A loop tyrosine, followed directly by a proline, is the most distinctive residue of this site on the PINIT domain of the mouse E3 SUMO-protein ligase PIAS4. The site consists mostly of loops, and its designed partner is a helical minibinder of 64 residues. Every structure and outcome here is computed, and none is measured.

Target sequence: LGRLPTKTLKPEVRLVKLPFFNMLDELLKPTELVPQSAEKLQESPCIFALTPRQVEMIRNSRELQPGVKAVQVVLRICYSDTSCPQEDQYPPNIAVKVNHSYCSVPGYYPSNKPGVEPKRPCRPINLTHLMYLSSATNRITVTWGNYGKSYSVALYLVRQL

Starting binder: GLKKELRKKAKEVRRLLKKNAKKVTKEERRLVEKILDEADDVEKDANIRFIISQLQSFINQYNQ

Each mutant is compared with its parent, the best design up to that point. Mutations are always in the binder. The first parent is the starting binder, which cannot be placed reliably on the target.

## Mutant 1

Asp41Phe, Arg49Tyr and Ser53Ala together give a far better predicted binder, which becomes the parent. A defined binding mode appears: Phe41 lies against target Tyr109 and Pro110, and Tyr49 against target Gln65 and Pro66. Ala53 touches target Leu64, and its backbone hydrogen-bonds to target Gln160. Aromatic rings generally pack well on proline and tyrosine, but no single mutation can take the credit.

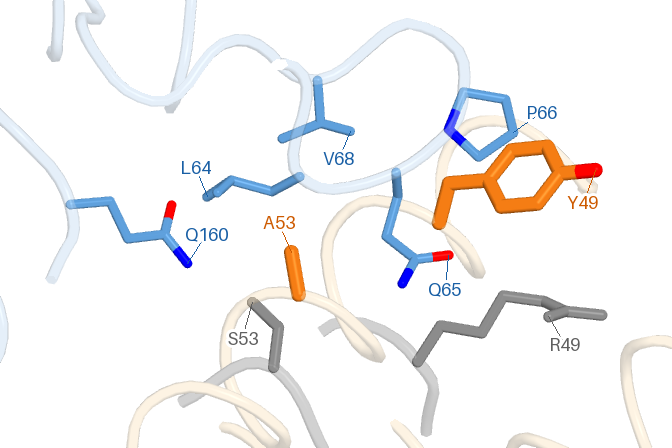
Ser53Ala and Arg49Tyr, with old side chains gray and new ones orange, beside target Leu64, Gln65, Pro66 and Gln160 in blue. Throughout, dashed lines are the polar contacts of just the one model drawn; the text goes by what most predictions agree on, which may be fewer bonds.

## Mutant 2

With Phe41Asp, Tyr49Lys and Ala53Asp, the design ranks far lower. Charged groups replace the side chains that met target Tyr109, Pro66 and Leu64, and the binder's placement becomes uncertain again. The cost of stripping water from these charges is a plausible cause.

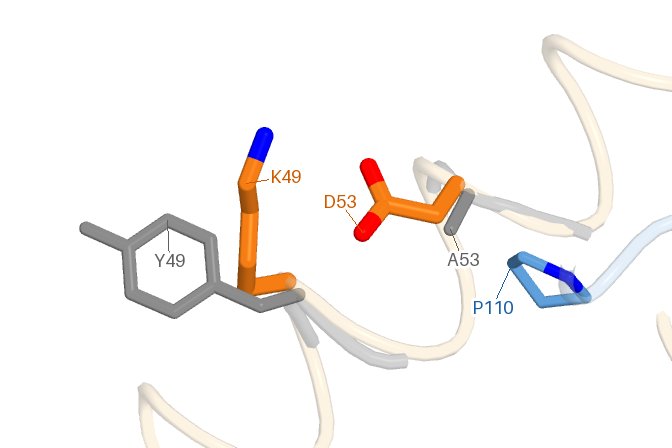
Ala53Asp and Tyr49Lys with target Pro110, the parent superimposed on the new pose.

## Mutant 3

Glu38Val, Ile52Ser and Gln54Phe are computed to be strongly unfavorable. In the parent, Glu38 forms a salt bridge with target Arg123, Ile52 rests on target Gln65, and Gln54 only grazes the surface. Valine cannot form the bridge and serine offers less packing, but the mutant has no reliable pose from which to assign blame.

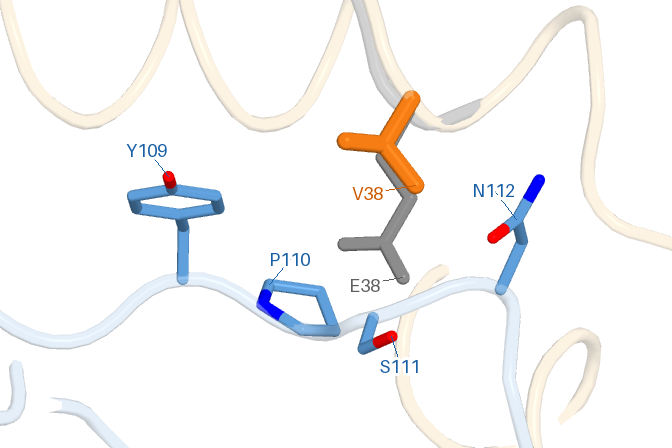
Glu38Val with target Tyr109 to Asn112, the parent superimposed on the new pose.

## Mutant 4

Glu28Phe, Phe50Leu and Gln61Tyr sharply decrease predicted affinity. The parent's Glu28 and Gln61 both touch target Phe20, while Phe50 covers target Val68 and His129. Two added rings might crowd target Phe20, although the mutant's placement is too uncertain to show this.

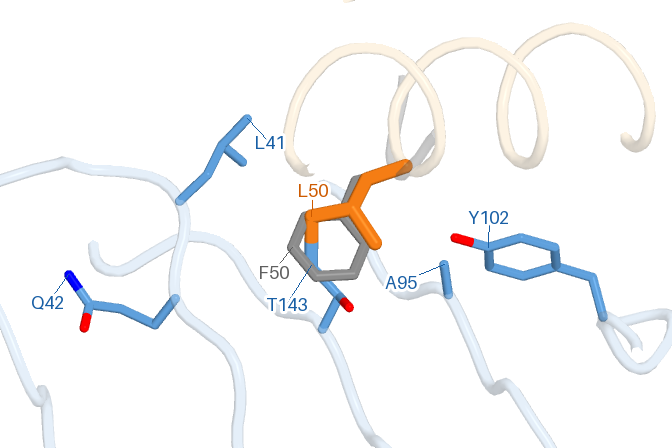
Phe50Leu with target Leu41, Gln42 and Tyr102, the parent overlaid on the new pose.

## Mutant 5

Asp37Leu with Ala46His ranks higher, and both mutations are carried forward. Asp37 only brushes target Tyr109, whereas leucine fits against both that ring and target Pro121. Neither residue at position 46 makes a lasting contact here, so the gain probably comes from matching a nonpolar side chain to a nonpolar patch.

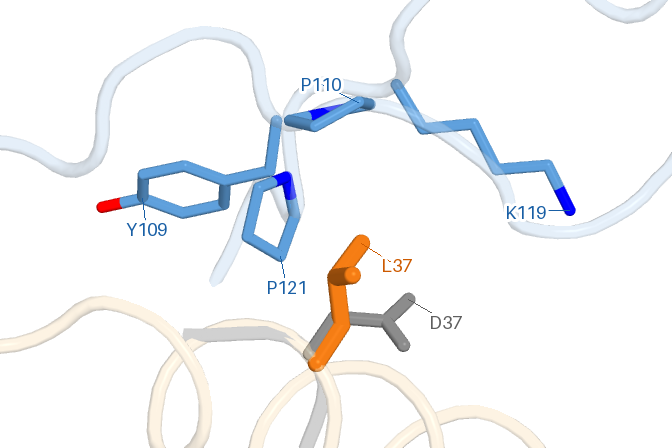
Asp37Leu beside target Tyr109, Pro110, Lys119 and Pro121.

## Mutant 6

Glu12Lys, Glu27Leu and Phe50Glu slightly increase predicted affinity, making this the new parent. Position 12 stays out of the interface. Leu27 settles on target Val16, where glutamate only skimmed target Pro19. Position 50 trades packing on target Val68 and His129 for a hydrogen bond to target Asn126, and binder His46 now meets target His129. The small gain may be the net result of these exchanges.

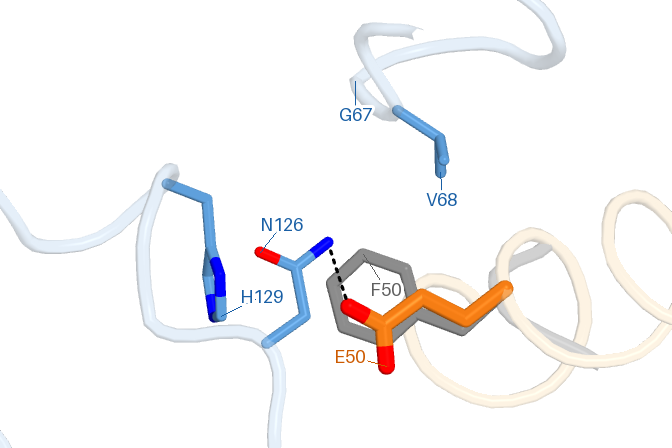
Phe50Glu beside target Val68, Asn126 and His129.

## Mutant 7

His46Gln, Gln54Ser and Gln61Lys leave the ranking about the same, so the parent stays. Gln46 hydrogen-bonds to the backbone of target Gly67 in place of target His129. Position 54 remains marginal, and Lys61 still touches target Phe20. Glu50 loses its hydrogen bond, perhaps offset by new packing around target Arg123.

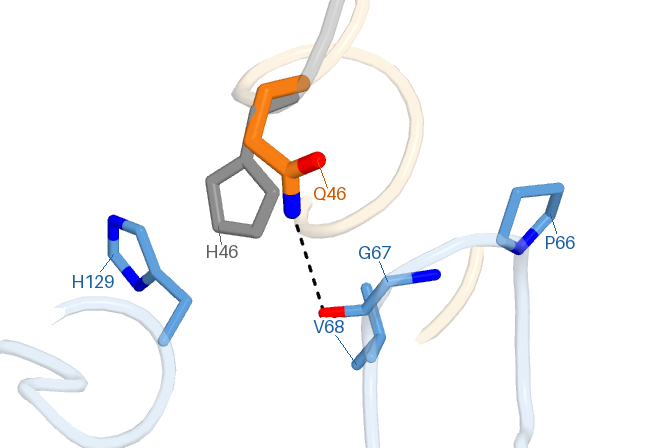
His46Gln beside target Gly67, Val68 and His129.

## Mutant 8

Phe41Lys, Asn47His and Tyr49Val make a poorer predicted binder. Lys41 retains target Tyr109 but loses target Pro110, and Val49 meets target Val68 instead of target Gln65 and Pro66. The hydrogen bond from position 47 moves from target Ser104 to target Arg123. Losing both proline contacts may explain the decline.

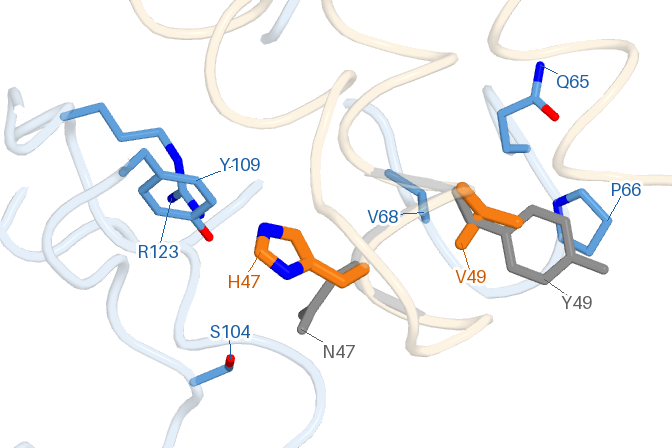
Tyr49Val and Asn47His with target Gln65, Pro66, Val68, Ser104 and Arg123.

## Mutant 9

The pair Glu38Trp and Glu50Lys ranks far lower. The parent's glutamates engage target Arg123 and Asn126, and with both replaced no dependable binding mode is found. Tryptophan may be too bulky, and the shift toward positive charge may be unwelcome near the arginine.

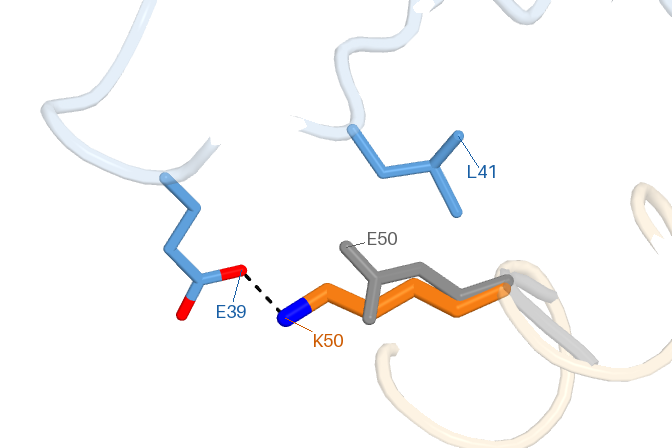
Glu50Lys with target Glu39 and Leu41, the parent overlaid on the new pose.

## Mutant 10

Arg30Tyr, Lys34Ile and Gln61Met are computed to be roughly neutral and are not kept. Tyr30 gives up the salt bridge to target Glu87. Ile34 stays on target Pro121 but loses the hydrogen bond to the backbone of target Cys122, while Met61 remains on target Phe20. The two polar contacts seem dispensable, though a new hydrogen bond from binder Ser57 to the backbone of target Leu161 may compensate.

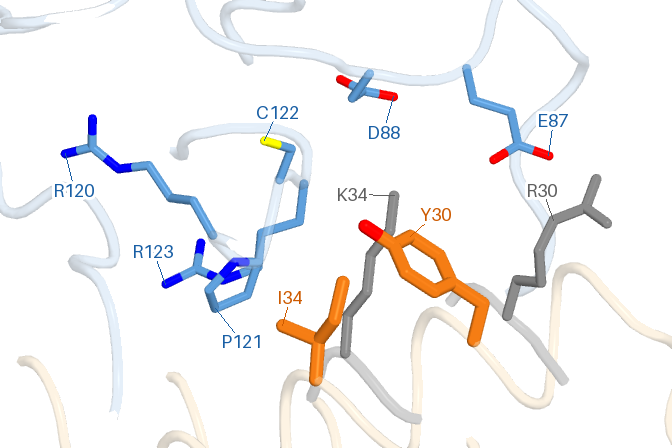
Lys34Ile and Arg30Tyr with target Glu87, Arg120, Pro121 and Cys122.

## Mutant 11

With Arg30Asp and Ile52His, predicted affinity decreases. Asp30 puts a negative charge beside target Glu87, formerly its position's salt-bridge partner, which now pairs with binder Lys26. His52 touches target Gln65 as isoleucine does. Since mutant 10 tolerates losing the bridge, repulsion is a likelier cause, although the histidine may contribute.

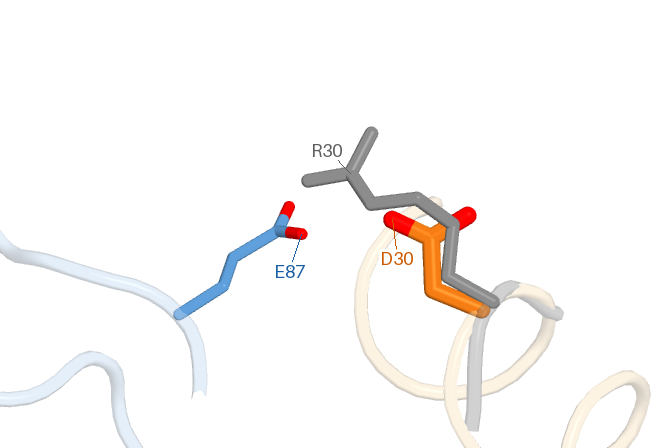
Arg30Asp beside target Glu87.

## Mutant 12

Asn47Ala, Ile51Val and Asn63Asp rank about level with the parent, which is retained. Alanine cannot reproduce the hydrogen bond from Asn47 to target Ser104, and positions 51 and 63 have no persistent target contact before or after. That bond may be worth little, or be balanced by a new one from binder His46 to the backbone of target Gly67.

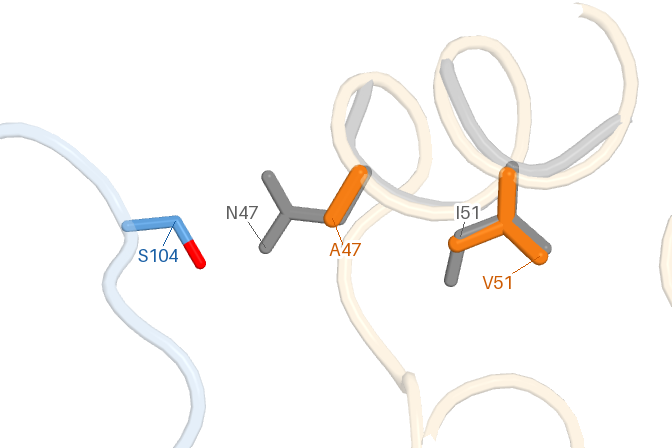
Asn47Ala and Ile51Val with target Ser104.

## Mutant 13

Glu38Phe combined with Phe41Ile is computed to be unfavorable. Phe38 lies against target Pro106 and Pro121 but forfeits the salt bridge to target Arg123. Ile41 touches target Gly107 instead of target Tyr109 and Pro110. Both positions thus let go of the tyrosine, suggesting that a ring at 38 is no substitute for one at 41.

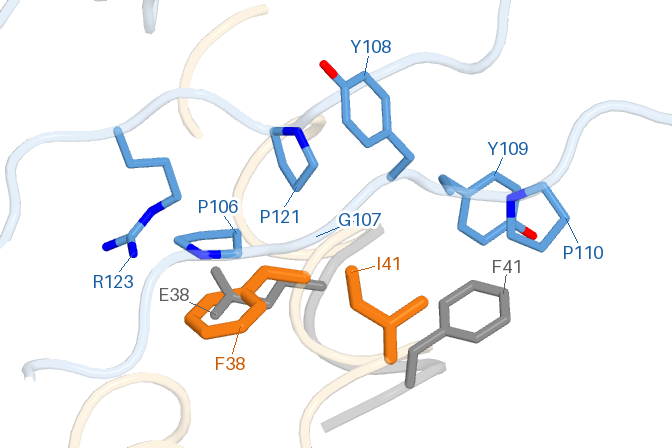
Glu38Phe and Phe41Ile with target Pro106 to Pro110, Pro121 and Arg123.

## Mutant 14

Tyr49Lys, Glu50Phe and Ala53Asp yield a poorer predicted binder. Lys49 and Asp53 add hydrogen bonds around target Gln65, while Phe50 replaces the bond to target Asn126 with packing. The contacts alone do not explain the drop. One possibility is the cost of holding a carboxylate against target Leu64, where the parent has a methyl group.

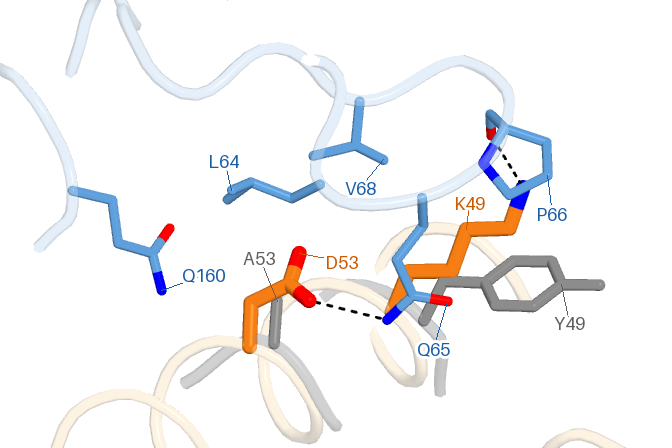
Ala53Asp and Tyr49Lys with target Leu64, Gln65, Pro66, Val68 and Gln160.

## Mutant 15

After His46Phe, Tyr49Arg and Ile52Leu, predicted affinity is essentially unchanged, and the parent stands. Phe46 loses the hydrogen bond to target His129 but covers both it and target Val68. Arg49 preserves the packing on target Gln65 and Pro66, and Leu52 that on target Gln65. Position 49 apparently does not require a ring.

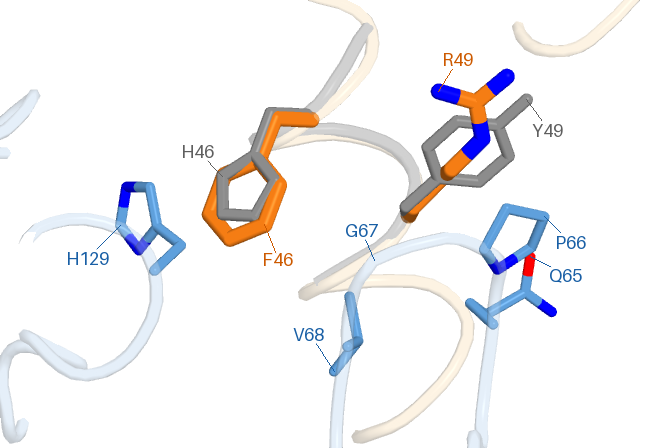
Tyr49Arg and His46Phe with target Gln65, Pro66, Val68 and His129.

## Mutant 16

His46Val, Tyr49Arg and Glu50Phe give a comparable predicted binder and are not carried forward. Val46 scarcely reaches target His129, but Phe50 spreads over target Val68, Asn126 and His129 in place of glutamate's hydrogen bond. Arg49 again keeps tyrosine's contacts. Positions 46 and 50 may be alternative ways of covering one patch.

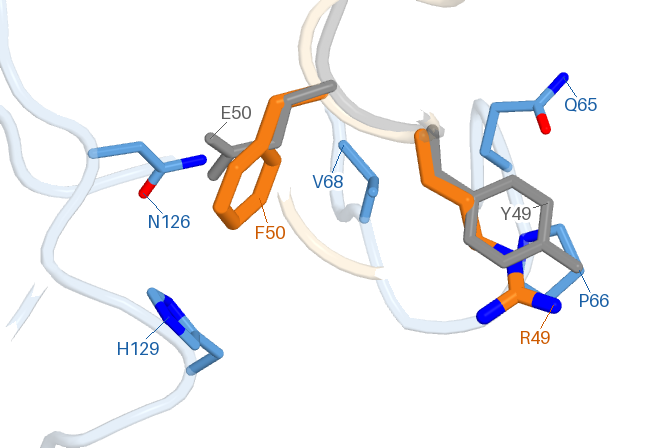
Tyr49Arg and Glu50Phe with target Gln65, Pro66, Val68, Asn126 and His129.

## Mutant 17

Glu38Ile and Tyr49Leu rank alongside the parent without replacing it. Ile38 loses the salt bridge but keeps target Pro106 and Tyr109 and adds packing on target Pro121 and Arg123. Leu49 takes over tyrosine's contacts with target Gln65 and Pro66. Well-fitted nonpolar surface can apparently stand in for the charge pair.

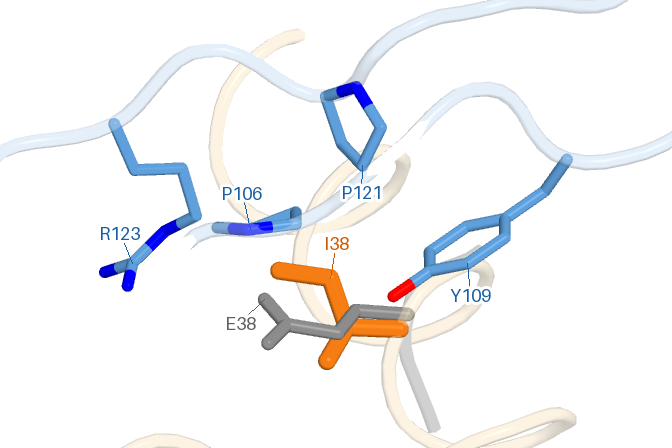
Glu38Ile among target Pro106, Tyr109, Pro121 and Arg123.

## Mutant 18

His46Val, Ile52Leu and Gln61Lys rank slightly lower. Leu52 and Lys61 maintain the contacts with target Gln65 and Phe20, but Val46 leaves target His129, and binder Asn47 loses its bond to target Ser104. Unlike mutant 16, this design has no Phe50 to cover the target histidine, which may account for the small loss.

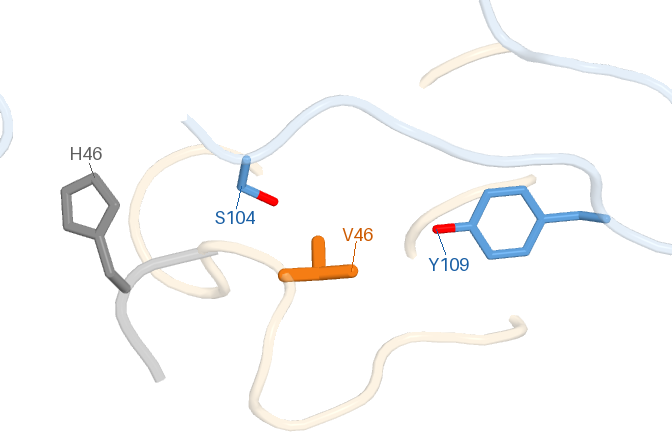
His46Val with target Ser104 and Tyr109, the parent superimposed on the new pose.

## What the predictions favor

The best design is mutant 6, a far better predicted binder than the start. It carries Glu12Lys, Glu27Leu, Asp37Leu, Asp41Phe, Ala46His, Arg49Tyr, Phe50Glu and Ser53Ala.

Final binder: GLKKELRKKAKKVRRLLKKNAKKVTKLERRLVEKILLEADFVEKDHNIYEIIAQLQSFINQYNQ

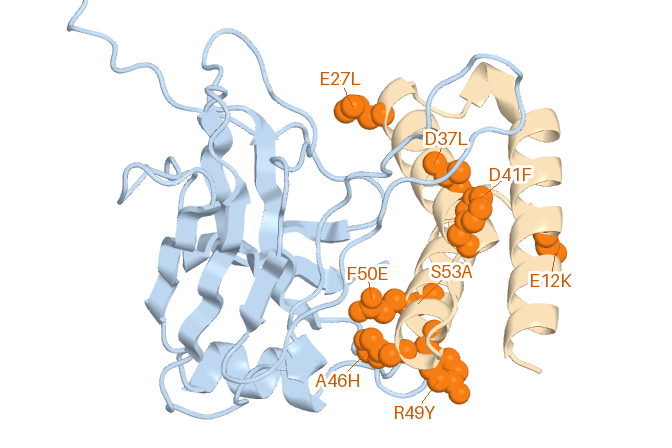
The final complex, with the target pale blue, the binder pale orange and side chains that differ from the start as orange spheres.

Because the mutations come in groups, preferences at single positions are inferences. On the binder's second helix, the predictions favor nonpolar cover for target Tyr109 and the nearby prolines, with leucine at 37 and phenylalanine at 41. Position 38 accepts glutamate or isoleucine, each of which reaches both target Tyr109 and Arg123.

On the third helix, they favor a small, uncharged residue at 53 against target Leu64, and isoleucine or leucine at 52. Position 49 needs a side chain that lies along target Gln65 and Pro66, as tyrosine, arginine and leucine do. A ring at either 46 or 50 covers target His129, while binder residues 28, 31, 32, 58 and 61 surround target Phe20.

The choices to avoid are those seen only in lower-ranked designs: aspartate at 30 or 53, a charged or non-aromatic residue at 41, valine or a large ring at 38, lysine at 50, a polar residue at 52, and added rings at 28 and 61 together.